# Side-chain substitutions in a minibinder for cytochrome c oxidase subunit 6

The target is mitochondrial cytochrome c oxidase subunit 6 from Hypocreales.

Target sequence: MQEAYCAEFLTNSPRSRFEKEFDGVQDVFELQRNLNNAFAYDLVPSPSVIAAALKAARRVNDFATAVRIFEGIKAKVDSKGQYDQYLQELKPLREELGVPLKEDLFAAEQK

Starting binder sequence: SEMMMINNLRQNIYYIAEQFGVDPSKVSESDVDEIARAFVEDGISVKEFMERIVELIERVMNQ

The two are predicted to dock like this:
């Protein structure tokens, strides 16, 4: 049974579109272009879009961008609760990639 | 080529250090090259690569 075009494609789902674009990224220039587009659309893209961007960064070995994404999220979200929600949703990827956070490093330096 | 990848990863390591507020000029060139080559030539995991970068940054921060 075929639905005439899924409603998701007709509702203009920017999350799905950016995710597909990141899934196709094959080099650092494409990665940077798609990041610029995603952040131009939203101040902070959704966690699922960020996850796709992190997977692309890993695929093309752009680890500085992976770190920068977390710095950007922290700087741009409206609240600590929103930031914590991003960290919770992205935790498996962050741990897989070994991405450090400033608060983890500076907490170890406390005292 | 491997040399191009090594050079790109060296640049990545300096950018990561800068993102954590570390002056890139205080980061040893030989340490950076060693980490980049370990990834390209020795095939260490992404997680190990990043852990070595964090260790490098921590050493500079603790000096």
């Amino acid at each position: 049974m075929q639905e005439a075009y899924c409603a998701e494609f007709l509702t203009n789902s920017p999350r799905s579109r950016f995710e597909k674009e990141f899934d196709g990224v094959q080099d650092v220039f494409e990665l940077q272009r798609n990041l610029n587009n995603a952040f131009a659309y939203d101040l902070v893209p959704s966690p699922s879009v960020i996850a796709a961007a992190l997977k692309a960064a890993r695929r093309v070995n752009d680890f500085a961008t992976a770190v920068r994404i977390f710095e950007g999220i922290k700087a741009k979200v409206d609240s600590k609760g929103q930031y914590d929600q991003y960290l919770q949703e992205l935790k498996p990827l962050r741990e897989e990639l070994g991405v450090p956070l400033k608060e983890d490093l500076f907490a170890a330096e406390q005292k | 080529s491997e040399m191009m990848m090594i050079n790109n990863l060296r640049q990545n390591i300096y950018y990561i250090a800068e993102q954590f507020g570390v002056d890139p000029s205080k980061v040893s060139e030989s340490d950076v090259d060693e980490i980049a080559r370990a990834f390209v030539e020795d095939g260490i995991s992404v997680k190990e690569f990043m852990e070595r970068i964090v260790e490098l940054i921590e050493r500079v921060m603790n000096q």

All structures here are modeled, and every effect on binding is a prediction drawn from them rather than a measurement.

## Binder helices 2 and 3 around target F63

Each trial is compared with the reference, the best design so far, which at first is the starting sequence. Trial 1 makes the substitution F49M in binder helix 3, where the phenylalanine rests against target F63. Predicted affinity falls sharply, and F49 stays. The variant cannot be placed reliably on the target, so its contacts are unknown. Methionine is hydrophobic too, but its flexible chain probably cannot replace the broad, rigid face of a ring.

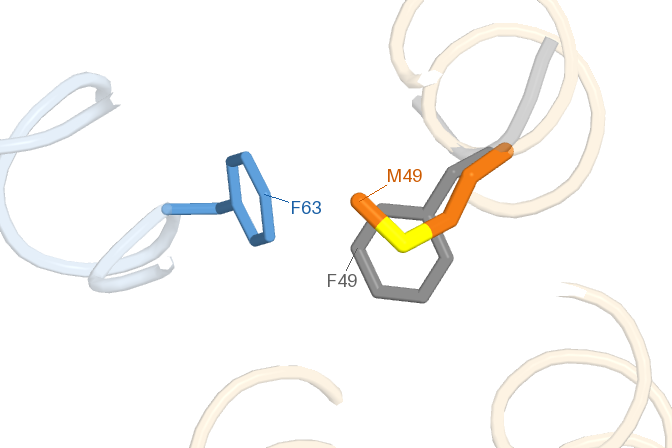
F49M beside target F63, overlaid on the reference pose, with the old side chain in gray, the new one in orange and the target in blue. In every panel, a dashed line is a polar contact in that particular model; some don't hold up in repeat predictions, and the text doesn't count them.

Trial 2, F39Y, alters a helix 2 residue that touches target N61 and F63. The calculation strongly disfavors it and yields no dependable complex. Tyrosine adds only a hydroxyl group, which suggests that this site lacks either the room or a hydrogen-bond partner for a polar tip.

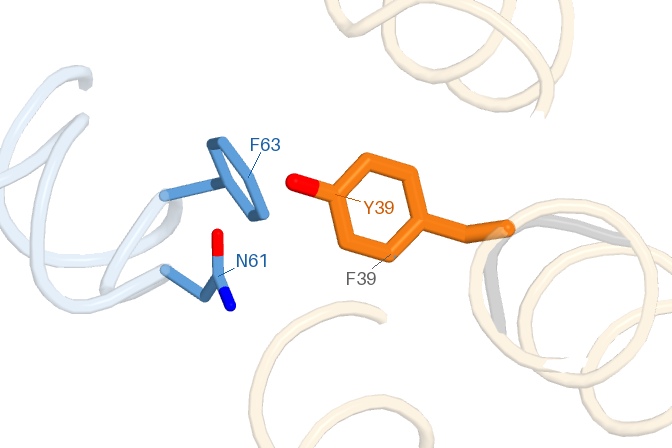
F39Y overlaid on the reference pose, with target N61 and F63.

In trial 3, M50V replaces a helix 3 methionine that lies against target F63, G98 and P100. The substitution is predicted to weaken binding greatly, and the bound arrangement becomes uncertain. Valine is shorter and branches next to the backbone, so it may be unable to follow the path that methionine takes across this surface.

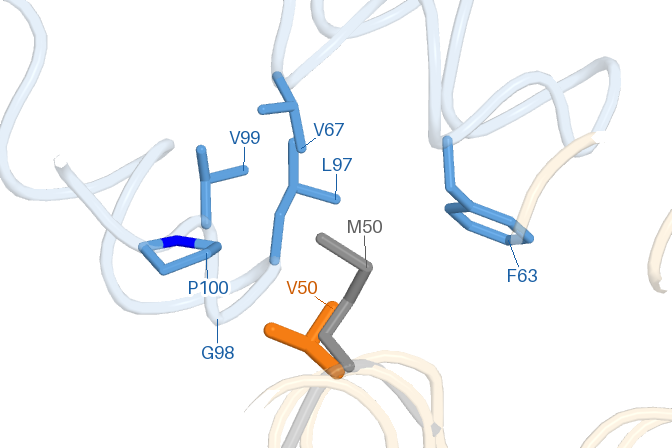
M50V superimposed on the reference pose, near target F63, V67 and L97 through P100.

## Binder helix 1 along target A64

Trial 4 introduces Y15D in helix 1, where the tyrosine leans on target A64. Predicted affinity rises substantially, and this variant becomes the reference. D15 only grazes A64, while binder Q19 gains a hydrogen bond to the backbone of target R68. Removing the bulky ring may let the helix settle more favorably, although this single substitution cannot separate the loss of bulk from the addition of negative charge.

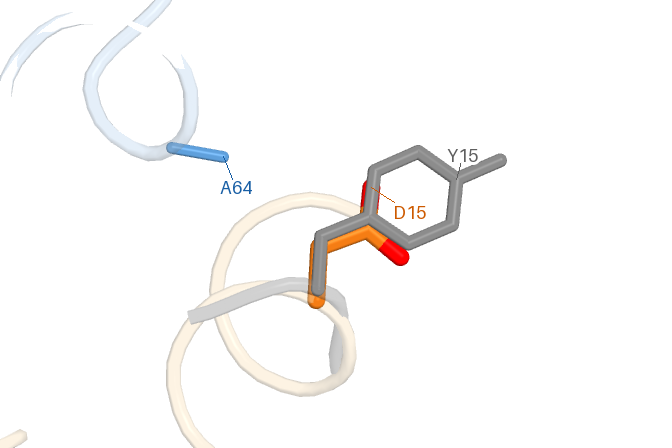
Y15D beside target A64.

Trial 5 is N12E. The asparagine, also in helix 1, touches target A64 and hydrogen-bonds to the backbone of F63 and A64. The result is a large fall in predicted affinity, so N12 is retained. E12 keeps those hydrogen bonds but presses against target D62, and binder Q19 loses its bond to the R68 backbone. Repulsion between the neighboring carboxylates probably contributes, as may the extra length of glutamate.

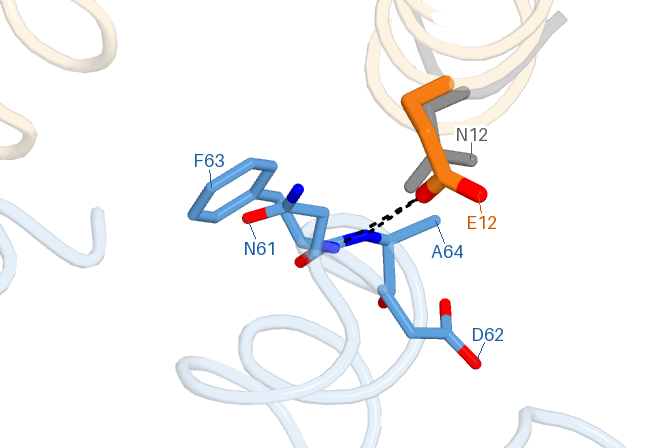
N12E with target N61, D62, F63 and A64.

Trial 6, Q19E, changes a glutamine that contacts target V67 and R68 and hydrogen-bonds to the backbone of A64 and R68, while its own backbone bonds to target K102. Predicted affinity is essentially unchanged, and the reference stands. E19 keeps the packing and the K102 bond, but exchanges the A64 and R68 hydrogen bonds for a salt bridge with R68. The gain and the loss plausibly cancel.

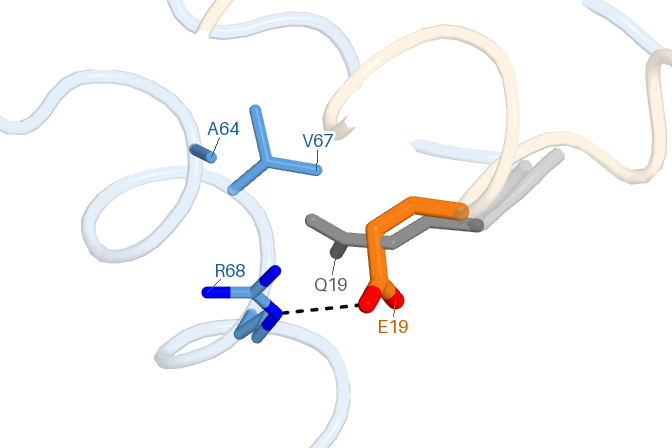
Q19E with target A64, V67 and R68.

## The target surface from D62 to the P100 loop

Trial 7 makes M50L, at a methionine that in the current reference touches target F63 and G98. It is heavily disfavored by the calculation, with no trustworthy placement of the binder. Leucine is close to methionine in size and suits a helix well. Taken together with valine, it suggests that this position depends on a slender, unbranched shape as well as on hydrophobicity.

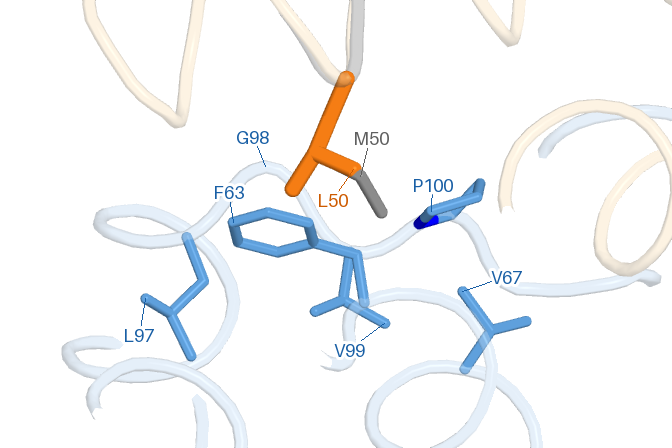
M50L overlaid on the reference pose, near target F63, V67 and L97 through P100.

Trial 8 tests F20L in helix 1, where the ring nestles among target V67, P100, L101, K102 and L105. Predicted affinity drops steeply, and F20 stays. The model is too uncertain to assign new contacts, but the smaller leucine probably cannot span the patch between the target's helices and loop.

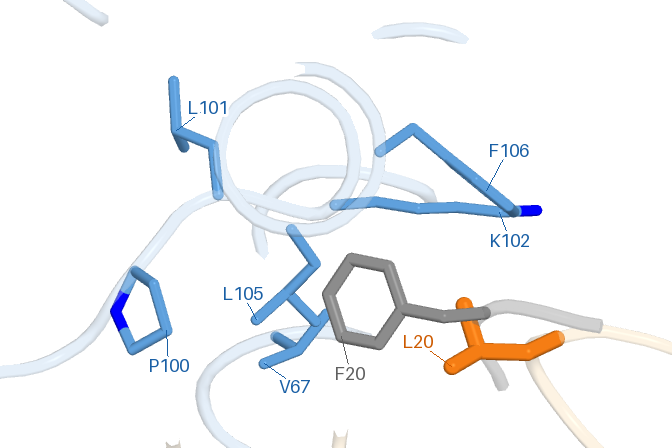
F20L among target V67, P100, L101, K102, L105 and F106.

In trial 9, N12R replaces the asparagine that bonds to the backbone of target F63 and A64. Binding is predicted to be much weaker, and no convincing complex emerges. A positive charge might seem a good match for nearby target D62, yet both charges have now fared poorly here. The likelier requirement is a short side chain that holds its hydrogen-bonding group at a suitable distance from the target backbone.

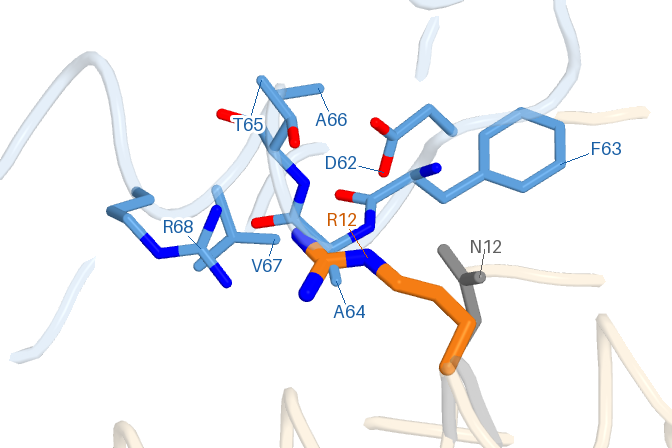
N12R superimposed on the reference pose, with target D62 through R68.

Trial 10, F20A, removes the ring that contacts target V67, P100, L101, K102 and L105. The calculation disfavors this by a wide margin. A20 makes only glancing contact with target L105 and F106. Elsewhere, binder I16 loses target V67, and binder Q19 loses both its packing and its hydrogen bond with R68. New contacts from binder N12 to target D62 and from binder M50 to target P100 evidently do not compensate. As with leucine, the patch is probably underfilled, and the wider changes suggest that F20 also helps position helix 1.

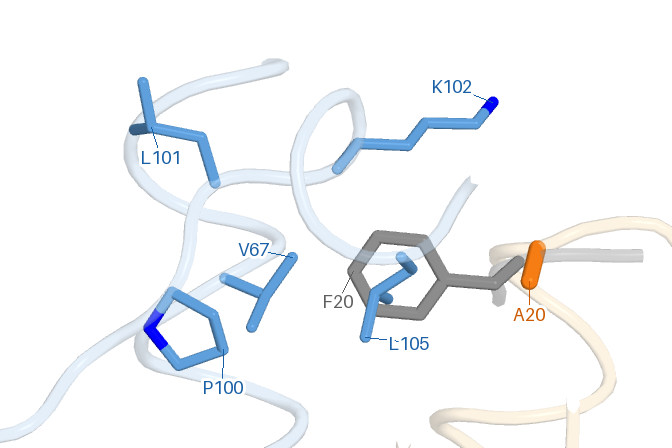
F20A with target V67, P100, L101, K102 and L105.

## Binder helix 1 against the target helix from F63 to E71

Trial 11 makes Q19H, replacing the glutamine that lies against target V67 and R68 and bonds to the backbone of A64 and R68. The substitution is predicted to strengthen binding, and it joins Y15D in the reference. H19 gives up those side-chain hydrogen bonds but packs against target V67, R68, E71 and K102, and its backbone still bonds to K102. The flat, polar ring probably helps by covering more of this partly charged surface. Like Q19E, it suggests that glutamine's hydrogen bonds are replaceable.

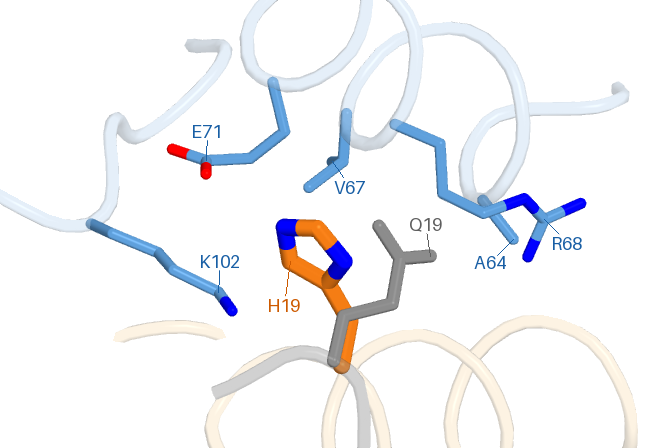
Q19H with target A64, V67, R68, E71 and K102.

Trial 12 is I16F, about one helical turn away, where isoleucine fits against target F63, A64 and V67. Predicted affinity falls a long way, so I16 remains. With no reliable bound structure the reason is an inference: phenylalanine may be too large for a space that isoleucine already fills, forcing the helices apart.

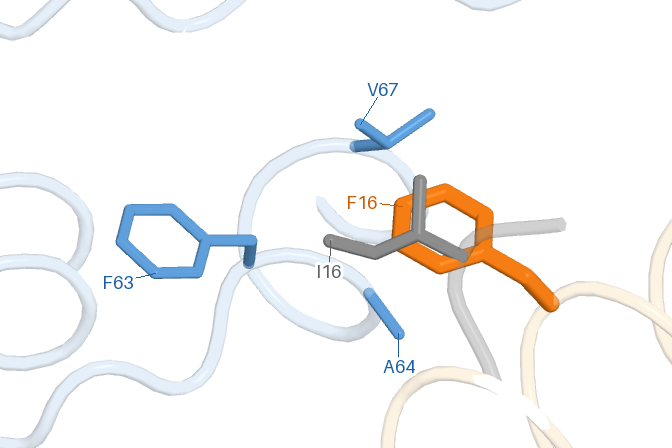
I16F beside target F63, A64 and V67.

Trial 13 introduces N12F. In this reference the asparagine touches target D62 and maintains its bonds to the backbone of F63 and A64. The variant is strongly disfavored by the calculation, and its position on the target is unresolved. A phenyl ring cannot supply those hydrogen bonds. Glutamate, arginine and phenylalanine differ widely in chemistry but are all larger than asparagine, which supports the idea of a compact polar site.

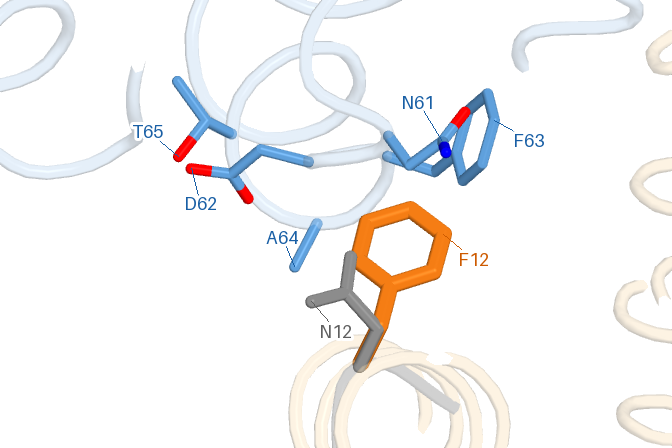
N12F overlaid on the reference pose, with target N61 through T65.

## The edges of the interface

In trial 14, I57V shortens a helix 3 residue that only brushes target L105. Predicted affinity holds about level, and the substitution is not carried forward. V57 has the same marginal contact, and binder M50 picks up a contact with target V99. The missing methyl group apparently contributes little to the interface.

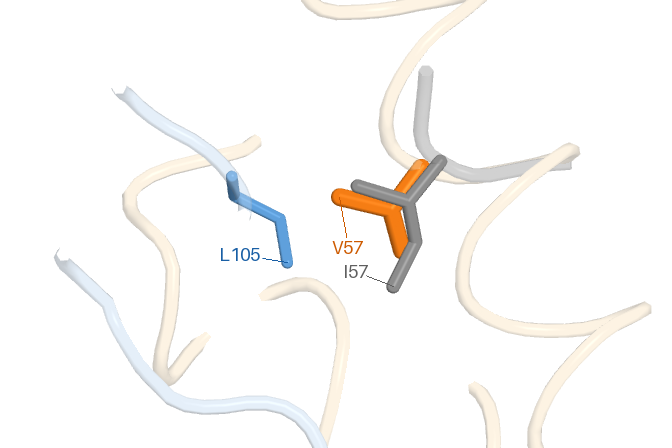
I57V beside target L105.

Trial 15, L9V, shortens a helix 1 residue that rests on target F63. This is predicted to weaken binding, though less severely than the substitutions at positions 39, 49 and 50, and L9 stays. V9 makes no consistent contact with the target, while binder F39 regains its contact with N61. Valine probably lacks the reach to help enclose F63.

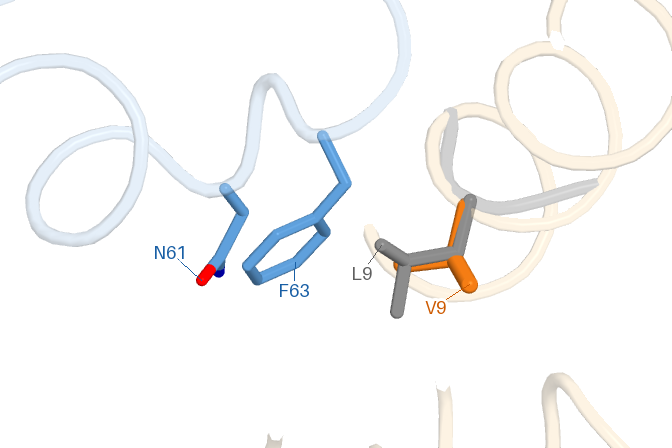
L9V with target N61 and F63.

Trial 16 makes N62H near the end of binder helix 3, where the asparagine lightly touches target E109. The calculation shows no clear preference, so the reference is kept. H62 has no persistent target contact, consistent with a position that lies mostly outside the interface.

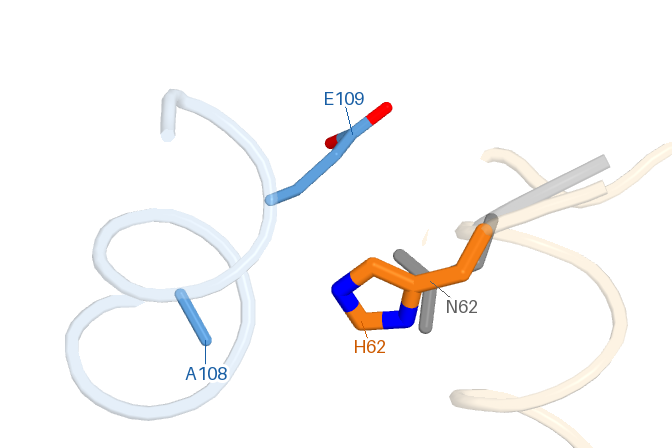
Binder substitution N62H near target A108 and E109.

## The interface as a whole

The best design of the series carries Y15D and Q19H. Its predicted affinity is far above that of the starting binder, and its interface is modeled with confidence.

Final binder sequence: SEMMMINNLRQNIYDIAEHFGVDPSKVSESDVDEIARAFVEDGISVKEFMERIVELIERVMNQ

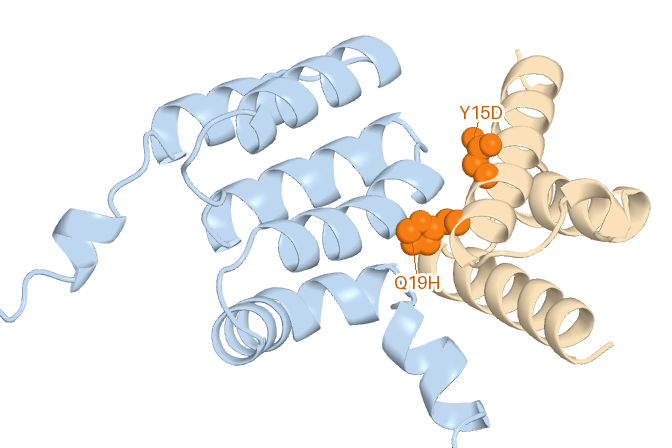
The final complex, with the target in pale blue, the binder in pale orange and the side chains from Y15D and Q19H as orange spheres.

The predictions favor a binder that surrounds target F63 with closely fitted hydrophobic side chains: L9, I16, F39, V46, F49 and M50. Among the residues compared, they prefer plain phenyl rings at 39 and 49, unbranched methionine at 50, isoleucine over an aromatic ring at 16, and the reach of leucine at 9. A second patch, formed by target V67, P100 through K102 and L105, calls for the full ring of binder F20. Binder V54 and M61 extend the packing to target P100 and F106, although they, like V46, are untested here.

Along binder helix 1, the calculation favors a short amide at 12 to bond with the target backbone, aspartate over tyrosine at 15, and a polar ring at 19 that reaches toward target E71 and K102. Binder positions 57 and 62 appear tolerant, on the evidence of one substitution each. The changes to avoid, according to these predictions, are enlarging residue 12, shrinking residue 20, and assuming that one hydrophobic side chain can stand in for another around target F63.